# Substitutions in a minibinder against a dinitrogenase cofactor biosynthesis domain protein

The target is a dinitrogenase iron-molybdenum cofactor biosynthesis domain-containing protein from an unclassified member of the Planctomycetota. The sequence used may be a single domain of it.

Target sequence: MNPNDGRRRIALPLTGGRLAEHFGRCEQFVIYQTDPERGSVGPCEMVAAPPHQPGMLPGWLAEKGVDVIIARGMGPRAVREFESRGIEVVVGATDDHANTIILSYLSGDLASGGNVCDH

Starting binder sequence: MDYEEFFEKEFPKMSNAERIEAAPELVKSGMTREDVKAGFRILLAQEPEANAVLVEQWNEFMRLIDERDAAAQ

The two are predicted to dock like this:
Amino acid sequence: MNPNDGRRRIALPLTGGRLAEHFGRCEQFVIYQTDPERGSVGPCEMVAAPPHQPGMLPGWLAEKGVDVIIARGMGPRAVREFESRGIEVVVGATDDHANTIILSYLSGDLASGGNVCDH
Amino acid sequence: MDYEEFFEKEFPKMSNAERIEAAPELVKSGMTREDVKAGFRILLAQEPEANAVLVEQWNEFMRLIDERDAAAQ
């Protein structure tokens, strides 16, 4: 067991190196390690997604110590499953590039309720 | 200093190296983490396909603020 040393791990689902259209149909996750006290972004980790099975991802990401998942969208049942495992869900990401998305989140632009209808 | 105006008008014209070199004086002038967040919200709106080095710039501001604040204790 690897205790969290105060850092938050933020996962983004990727296909072809870009944010996946659907979190459940992705090739990989990028997991950023962030320091909420210092505001810094540490190294990221690329992890191959598990074989496609309904409902597997929340438990699988929780076992990897993920605290936050950022996706384009997510249905309410999936949101509840992630949250039941202690994973915060952020939806409405419109950018394709993980580095841009992580900065939008940390700067508060995405966390301020980025509007998916806003383009 | 009006950091938001700086991030809107001057910072986008600067190279990565220039931005990194300018960060210590900006932080020394009293920039807070909220100033960095607000500035990057402005910057990202202008550069939506952000340069891969924007994370490096962000981290440099946050590191300098941490060092300044730790030294002030």
């Amino acid at each position: 067991m690897n205790p969290n040393d105060g850092r938050r791990r933020i996962a983004l689902p990727l296909t072809g190196g870009r944010l996946a259209e659907h979190f459940g149909r992705c090739e990989q996750f990028v997991i950023y390690q962030t320091d909420p006290e210092r505001g810094s972004v540490g190294p990221c980790e690329m992890v191959a997604a598990p074989p496609h099975q309904p409902g597997m991802l929340p438990g699988w990401l929780a076992e990897k110590g993920v605290d936050v998942i950022i996706a384009r969208g997510m249905g309410p049942r999936a949101v509840r499953e992630f949250e039941s495992r202690g994973i915060e869900v952020v939806v409405g990401a419109t950018d394709d590039h993980a580095n841009t998305i992580i900065l939008s989140y940390l700067s508060g632009d995405l966390a301020s309720g980025g509007n998916v209808c806003d383009h | 200093m009006d950091y938001e105006e700086f991030f809107e008008k001057e910072f986008p014209k600067m190279s990565n190296a220039e931005r990194i070199e300018a960060a210590p004086e900006l932080v020394k002038s009293g920039m807070t983490r909220e100033d960095v967040k607000a500035g990057f919200r402005i910057l990202l709106a202008q550069e939506p396909e952000a340069n891969a080095v924007l994370v490096e710039q962000w981290n440099e501001f946050m590191r300098l603020i941490d060092e300044r604040d730790a030294a002030a204790q």

The site comprises the target's helix from N99 to S107, the loops flanking it, and a loop and strand around R38 to V41. The 73-residue binder meets it with helix 3, helix 4 and the loop between them. All structures and binding outcomes here are computed predictions, and none has been measured.

## Design 1

With N to D at position 51 and A to M at position 52, the design ranks higher than the start. At the beginning of helix 4, M52 rests against the target's N99, which alanine only grazed. D51, in the preceding loop, gains a marginal touch on the same residue. The binder's P48 also gains a backbone hydrogen bond to target T100, and its L54 meets target L103. The region seems better seated, though neither substitution can be credited alone. Both carry forward in the running best.

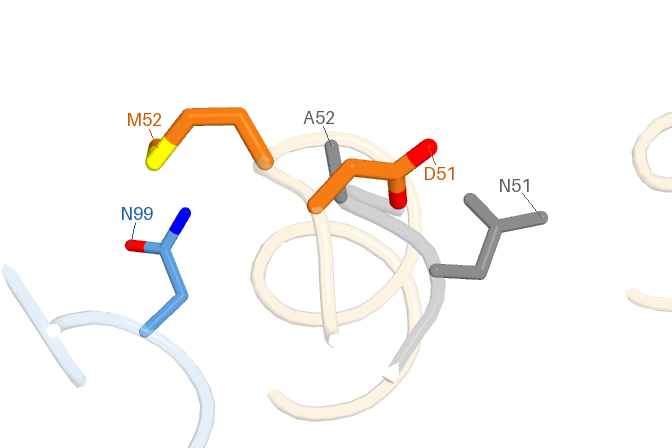
N to D at 51 and A to M at 52 beside target N99, with old side chains gray, new ones orange and target residues blue. Dashes in these pictures mark polar contacts in a single prediction; only those that persist from model to model count as bonds in the text.

## Design 2

M to E at position 52 and N to I at position 59 rank far below the running best. E52 hardly reaches the target's N99, and the binder's A50 loses its contact there. In helix 4, N59 lay against target S40 and V41 and hydrogen-bonded to the V41 backbone. Isoleucine's side chain cannot make that bond and only brushes V41. Either loss could matter.

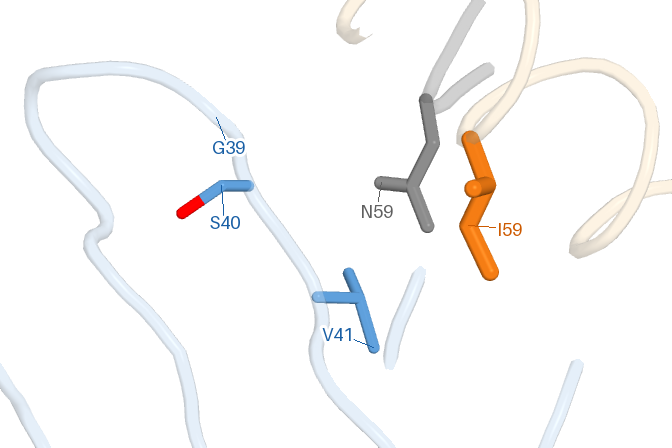
N to I at 59, with target G39, S40 and V41.

## Design 3

Combining P to R at position 48 with W to F at position 58 ranks much worse. In the loop, R48 loses proline's backbone hydrogen bond to target T100 and only skims D95. In helix 4, F58 still lies against target G39, L103 and L106, trading S107 for V41. It lacks tryptophan's ring NH, however, so the hydrogen bond to the G39 backbone disappears. The blame could lie with either position.

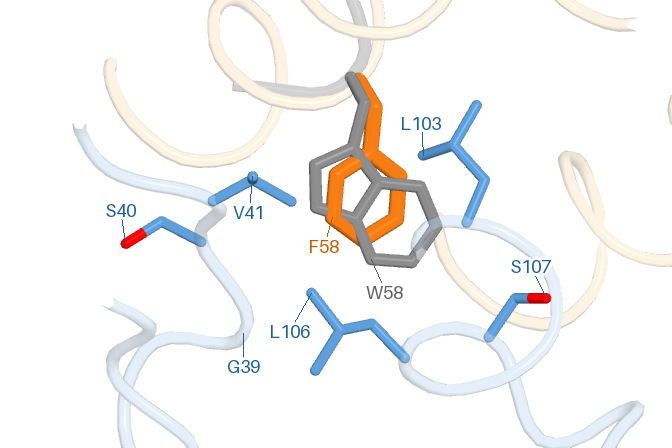
W to F at 58, with target G39 to V41, L103, L106 and S107.

## Design 4

This design carries L to V at position 44 and D to E at position 66, and ranks far lower. On helix 3, the shorter V44 touches target T100 instead of L103. On helix 4, E66 stays against target R38 but loses the salt bridge despite keeping its charge. The binder's A50 also lets go of target N99 and T100, suggesting that these conservative substitutions together unsettle the loop.

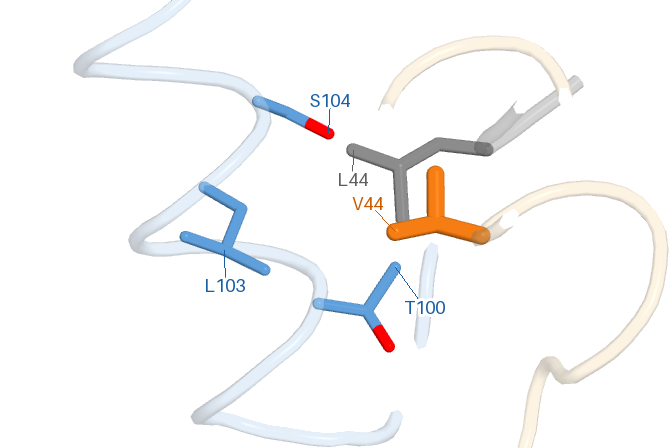
L to V at 44, with target T100, L103 and S104.

## Design 5

W to R at position 58, on its own, ranks much lower. The binder can no longer be placed reliably on the target. Tryptophan covered target L103, L106 and S107 while bonding to the G39 backbone. Arginine can donate hydrogen bonds too, but a flexible, charged side chain is probably a poor replacement for a broad ring against leucines.

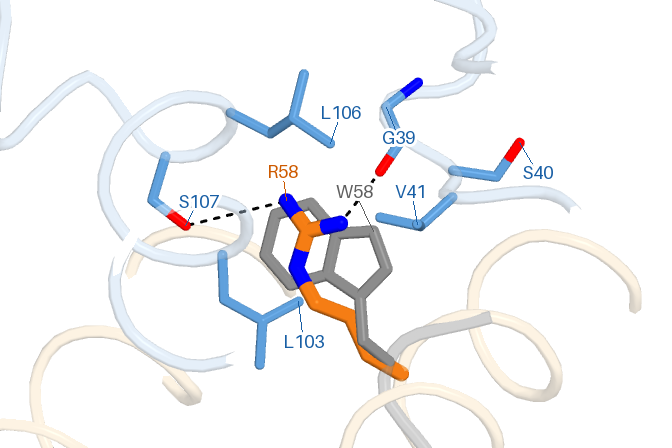
W to R at 58, with target G39 to V41, L103, L106 and S107.

## Design 6

F to W at position 40 and R to A at position 41, both in helix 3, rank far worse. W40 makes fuller contact with target L103 than phenylalanine did. A41, however, gives up arginine's contact with target S107 and its hydrogen bond to that backbone, and scarcely reaches D109. Whatever the larger ring adds, it does not rescue the pair.

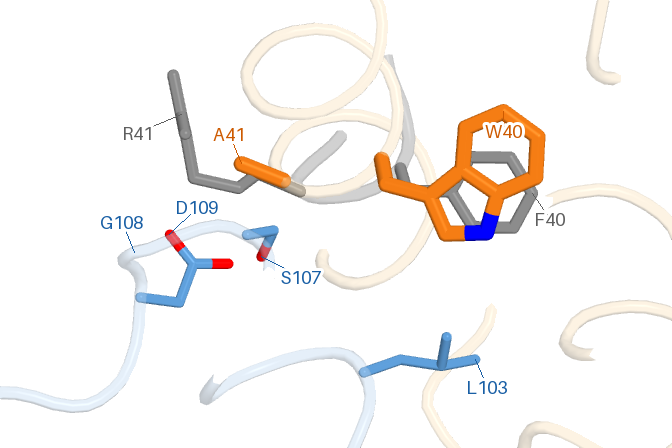
F to W at 40 and R to A at 41, with target L103 and S107 to D109.

## Design 7

With V to F at position 55 and W to D at position 58, the ranking drops steeply. No dependable binding arrangement emerges. V55 in helix 4 sat among target V41, N99 and L103, where phenylalanine may be too bulky. Aspartate at 58 would replace a large ring with a small charge beside nonpolar residues. Both explanations are inferred from the running best.

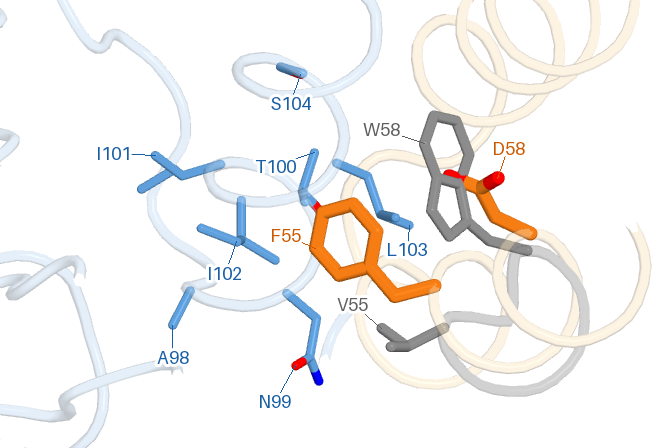
V to F at 55 and W to D at 58, laid onto the earlier design's pose, with target A98 to S104.

## Design 8

R to A at position 41, now alone, ranks far below the running best. Alanine contacts target D109 but loses S107 and the backbone hydrogen bond, while the binder's A50 slips off target N99. This substitution is thus enough for a drop like that of design 6. Arginine probably suits the spot because its long, positive side chain reaches an exposed carbonyl at the end of the target helix, near an acidic residue.

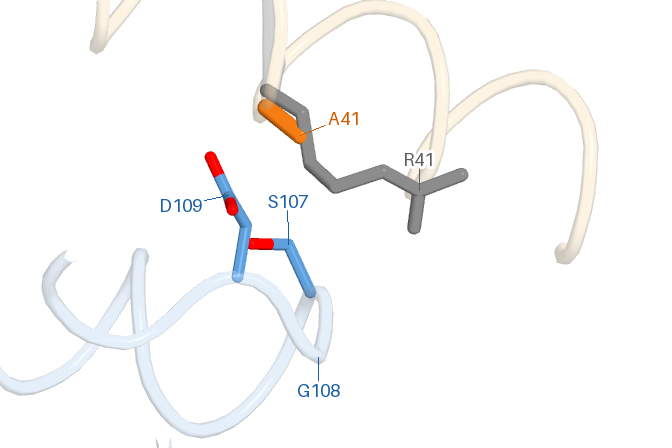
R to A at 41, with target S107, G108 and D109.

## Design 9

P to S at position 48 ranks lower. Serine makes no lasting target contact, and the backbone hydrogen bonds from binder positions 48 and 50 to target T100 both vanish. Binder A50 also leaves target N99, and L54 leaves L103. Proline's rigidity may hold the loop in a shape that presents its backbone to the target, which would also fit the bond lost with arginine in design 3.

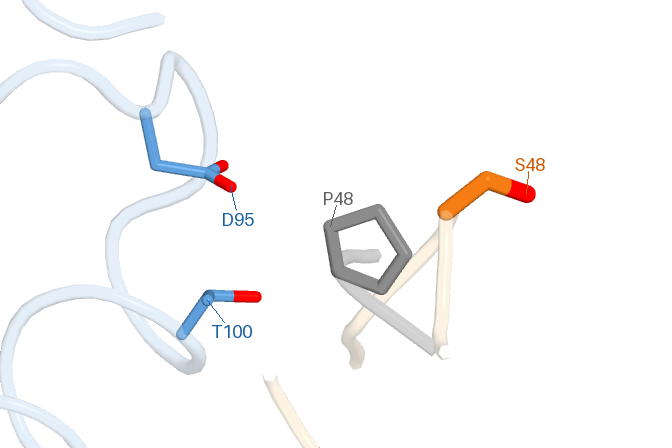
P to S at 48, with target D95 and T100.

## Design 10

Substituting V to Y at position 55 gives a much worse ranking. The prediction yields no trustworthy pose, so there are no new contacts to compare. The space valine occupied between target V41, N99 and L103 probably cannot take an aromatic ring, consistent with the phenylalanine in design 7.

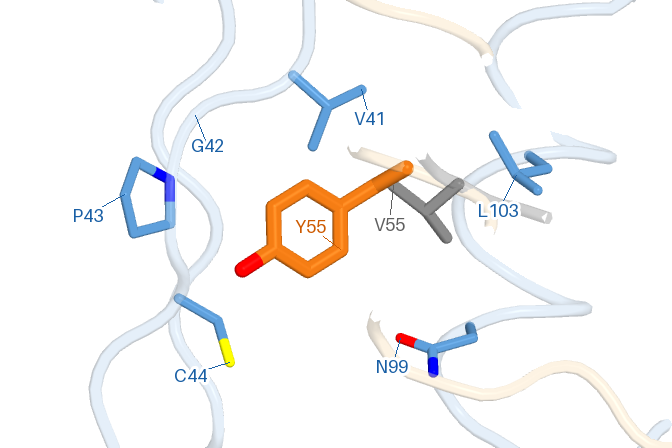
V to Y at 55, with target V41 to C44, N99 and L103.

## Design 11

R to E at position 33 and L to F at position 44 together rank far lower. The binder's position becomes uncertain. R33 in helix 3 lay against target R38 and hydrogen-bonded to its backbone, and glutamate cannot act as the same kind of donor. Phenylalanine may also crowd target L103, where leucine fitted. The two effects cannot be separated.

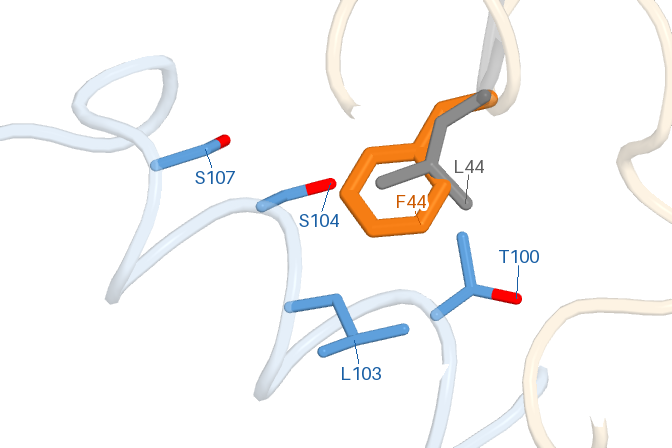
L to F at 44, laid onto the earlier design's pose, with target T100, L103, S104 and S107.

## Design 12

Pairing R to Y at position 41 with E to S at position 49 ranks much worse. Again the modelled complex is unreliable. Tyrosine lacks the charge and flexibility that arginine brought to target S107 and D109, and serine may be too short to replace the loop's E49 against target H97. Design 8 makes losing arginine a plausible cause, but serine may contribute.

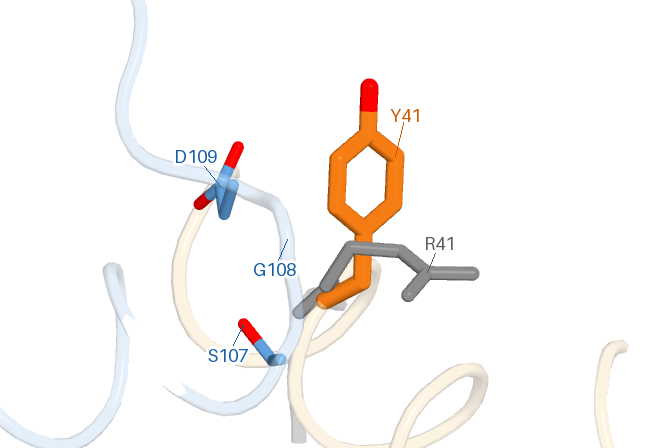
R to Y at 41, with target S107, G108 and D109.

## Design 13

D to F at position 51 and M to A at position 52 put the design far below the running best. F51 only grazes target N99 and T100, and A52 gives up methionine's close contact with N99. The binder's E49, A50 and L54 also lose contacts with target H97, N99 and L103, respectively. This fits a supporting role for methionine, although phenylalanine could itself disturb the loop.

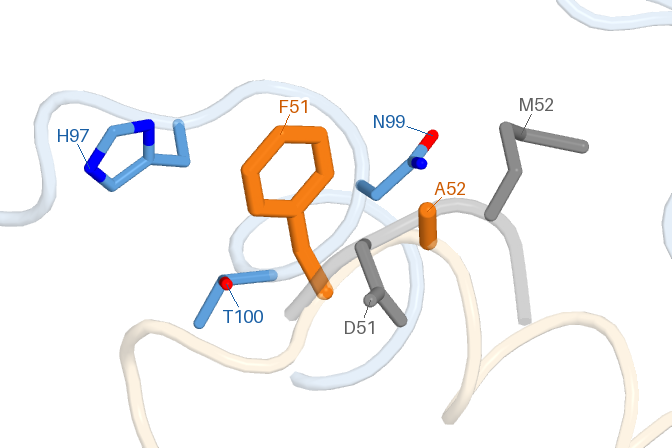
D to F at 51 and M to A at 52, with target H97, N99 and T100.

## Design 14

With N to I at position 59 and M to T at position 62, the design ranks far worse. It finds no well-defined place on the target. Isoleucine again removes the amide that bonded to the target's V41 backbone, and threonine may not span the gap that M62 bridged from helix 4 to target G39. Both designs containing I59 fare poorly, but neither isolates it.

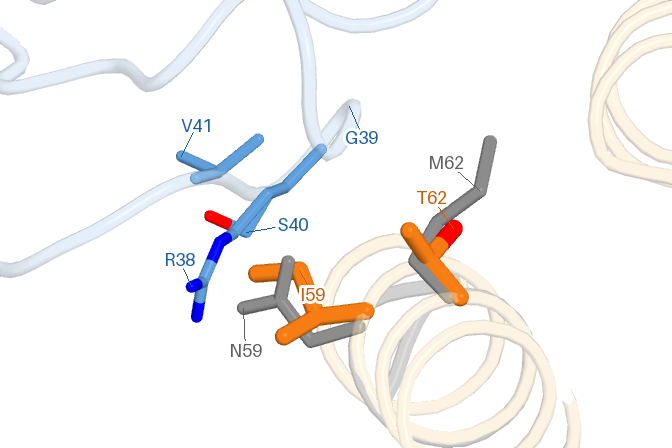
N to I at 59 and M to T at 62, laid onto the earlier design's pose, with target R38 to V41.

## Design 15

P to K at position 24 and V to I at position 55 rank better than the running best. Position 24, in helix 2, has no persistent target contact with either residue. I55 keeps valine's partners, target V41, N99 and L103. Its extra carbon may fill that space more snugly without an aromatic ring's bulk, or lysine may act through the binder's fold. The contacts do not settle this. Both substitutions join the running best.

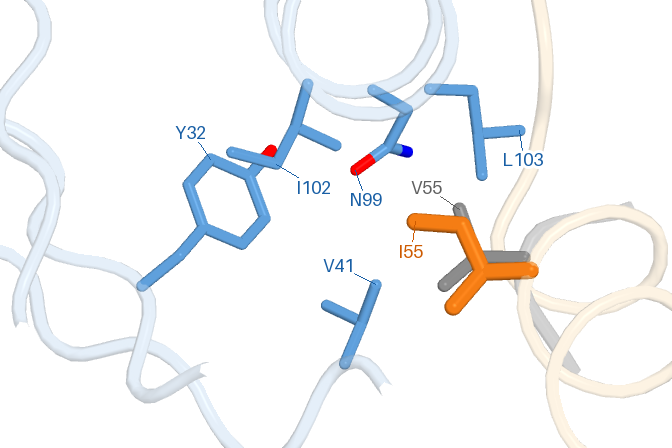
V to I at 55, with target Y32, V41, N99, I102 and L103.

## Design 16

D to W at position 66 ranks higher than the new running best. The salt bridge to target R38 is gone, but tryptophan lies against both E37 and R38. The binder's R33 gains hydrogen bonds to the backbone of target P36 and E37, while W58 loses its close packing with target G39 but keeps the hydrogen bond. A broad ring against these long side chains seems to be worth more than the charge pair. The substitution is kept.

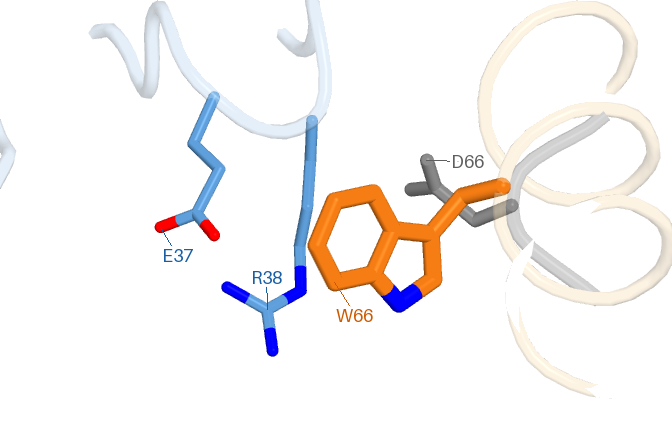
D to W at 66, with target E37 and R38.

## What the target wants from a binder

Design 16 is the best overall, ranking far above the start with a confidently predicted interface. It carries K24, D51, M52, I55 and W66.

Final binder sequence: MDYEEFFEKEFPKMSNAERIEAAKELVKSGMTREDVKAGFRILLAQEPEADMVLIEQWNEFMRLIWERDAAAQ

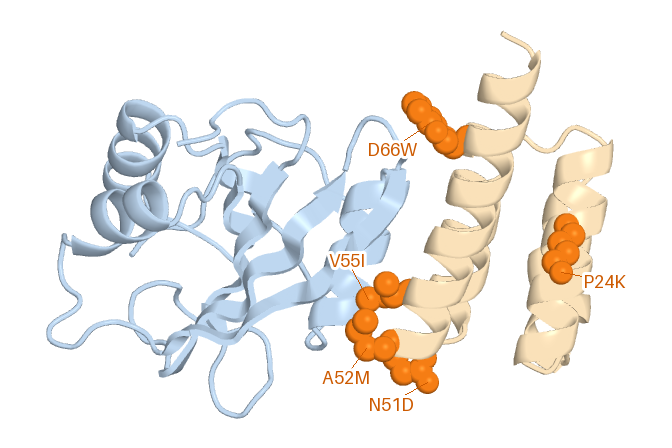
The final complex, with the target pale blue, the binder pale orange and side chains that differ from the start as orange spheres.

The predictions favor a nonpolar center around target L103, formed by the binder's L44, L54, I55 and W58. Position 55 suits a branched aliphatic side chain. Position 58 suits tryptophan, which both covers the target's leucines and bonds to its G39 backbone.

Around this center, the favored designs hydrogen-bond to exposed target backbone: binder R41 to S107, N59 to V41, and R33 to P36 and E37. They keep proline at 48, which appears to hold the loop against target N99 and T100, and place tryptophan at 66 against target E37 and R38. The support for R33, L44, M52, I55 and N59 is less direct, since it comes from paired substitutions.

The predictions argue against aromatic rings at 55, charge at 58, removing the arginine at 41 and loosening the loop at 48.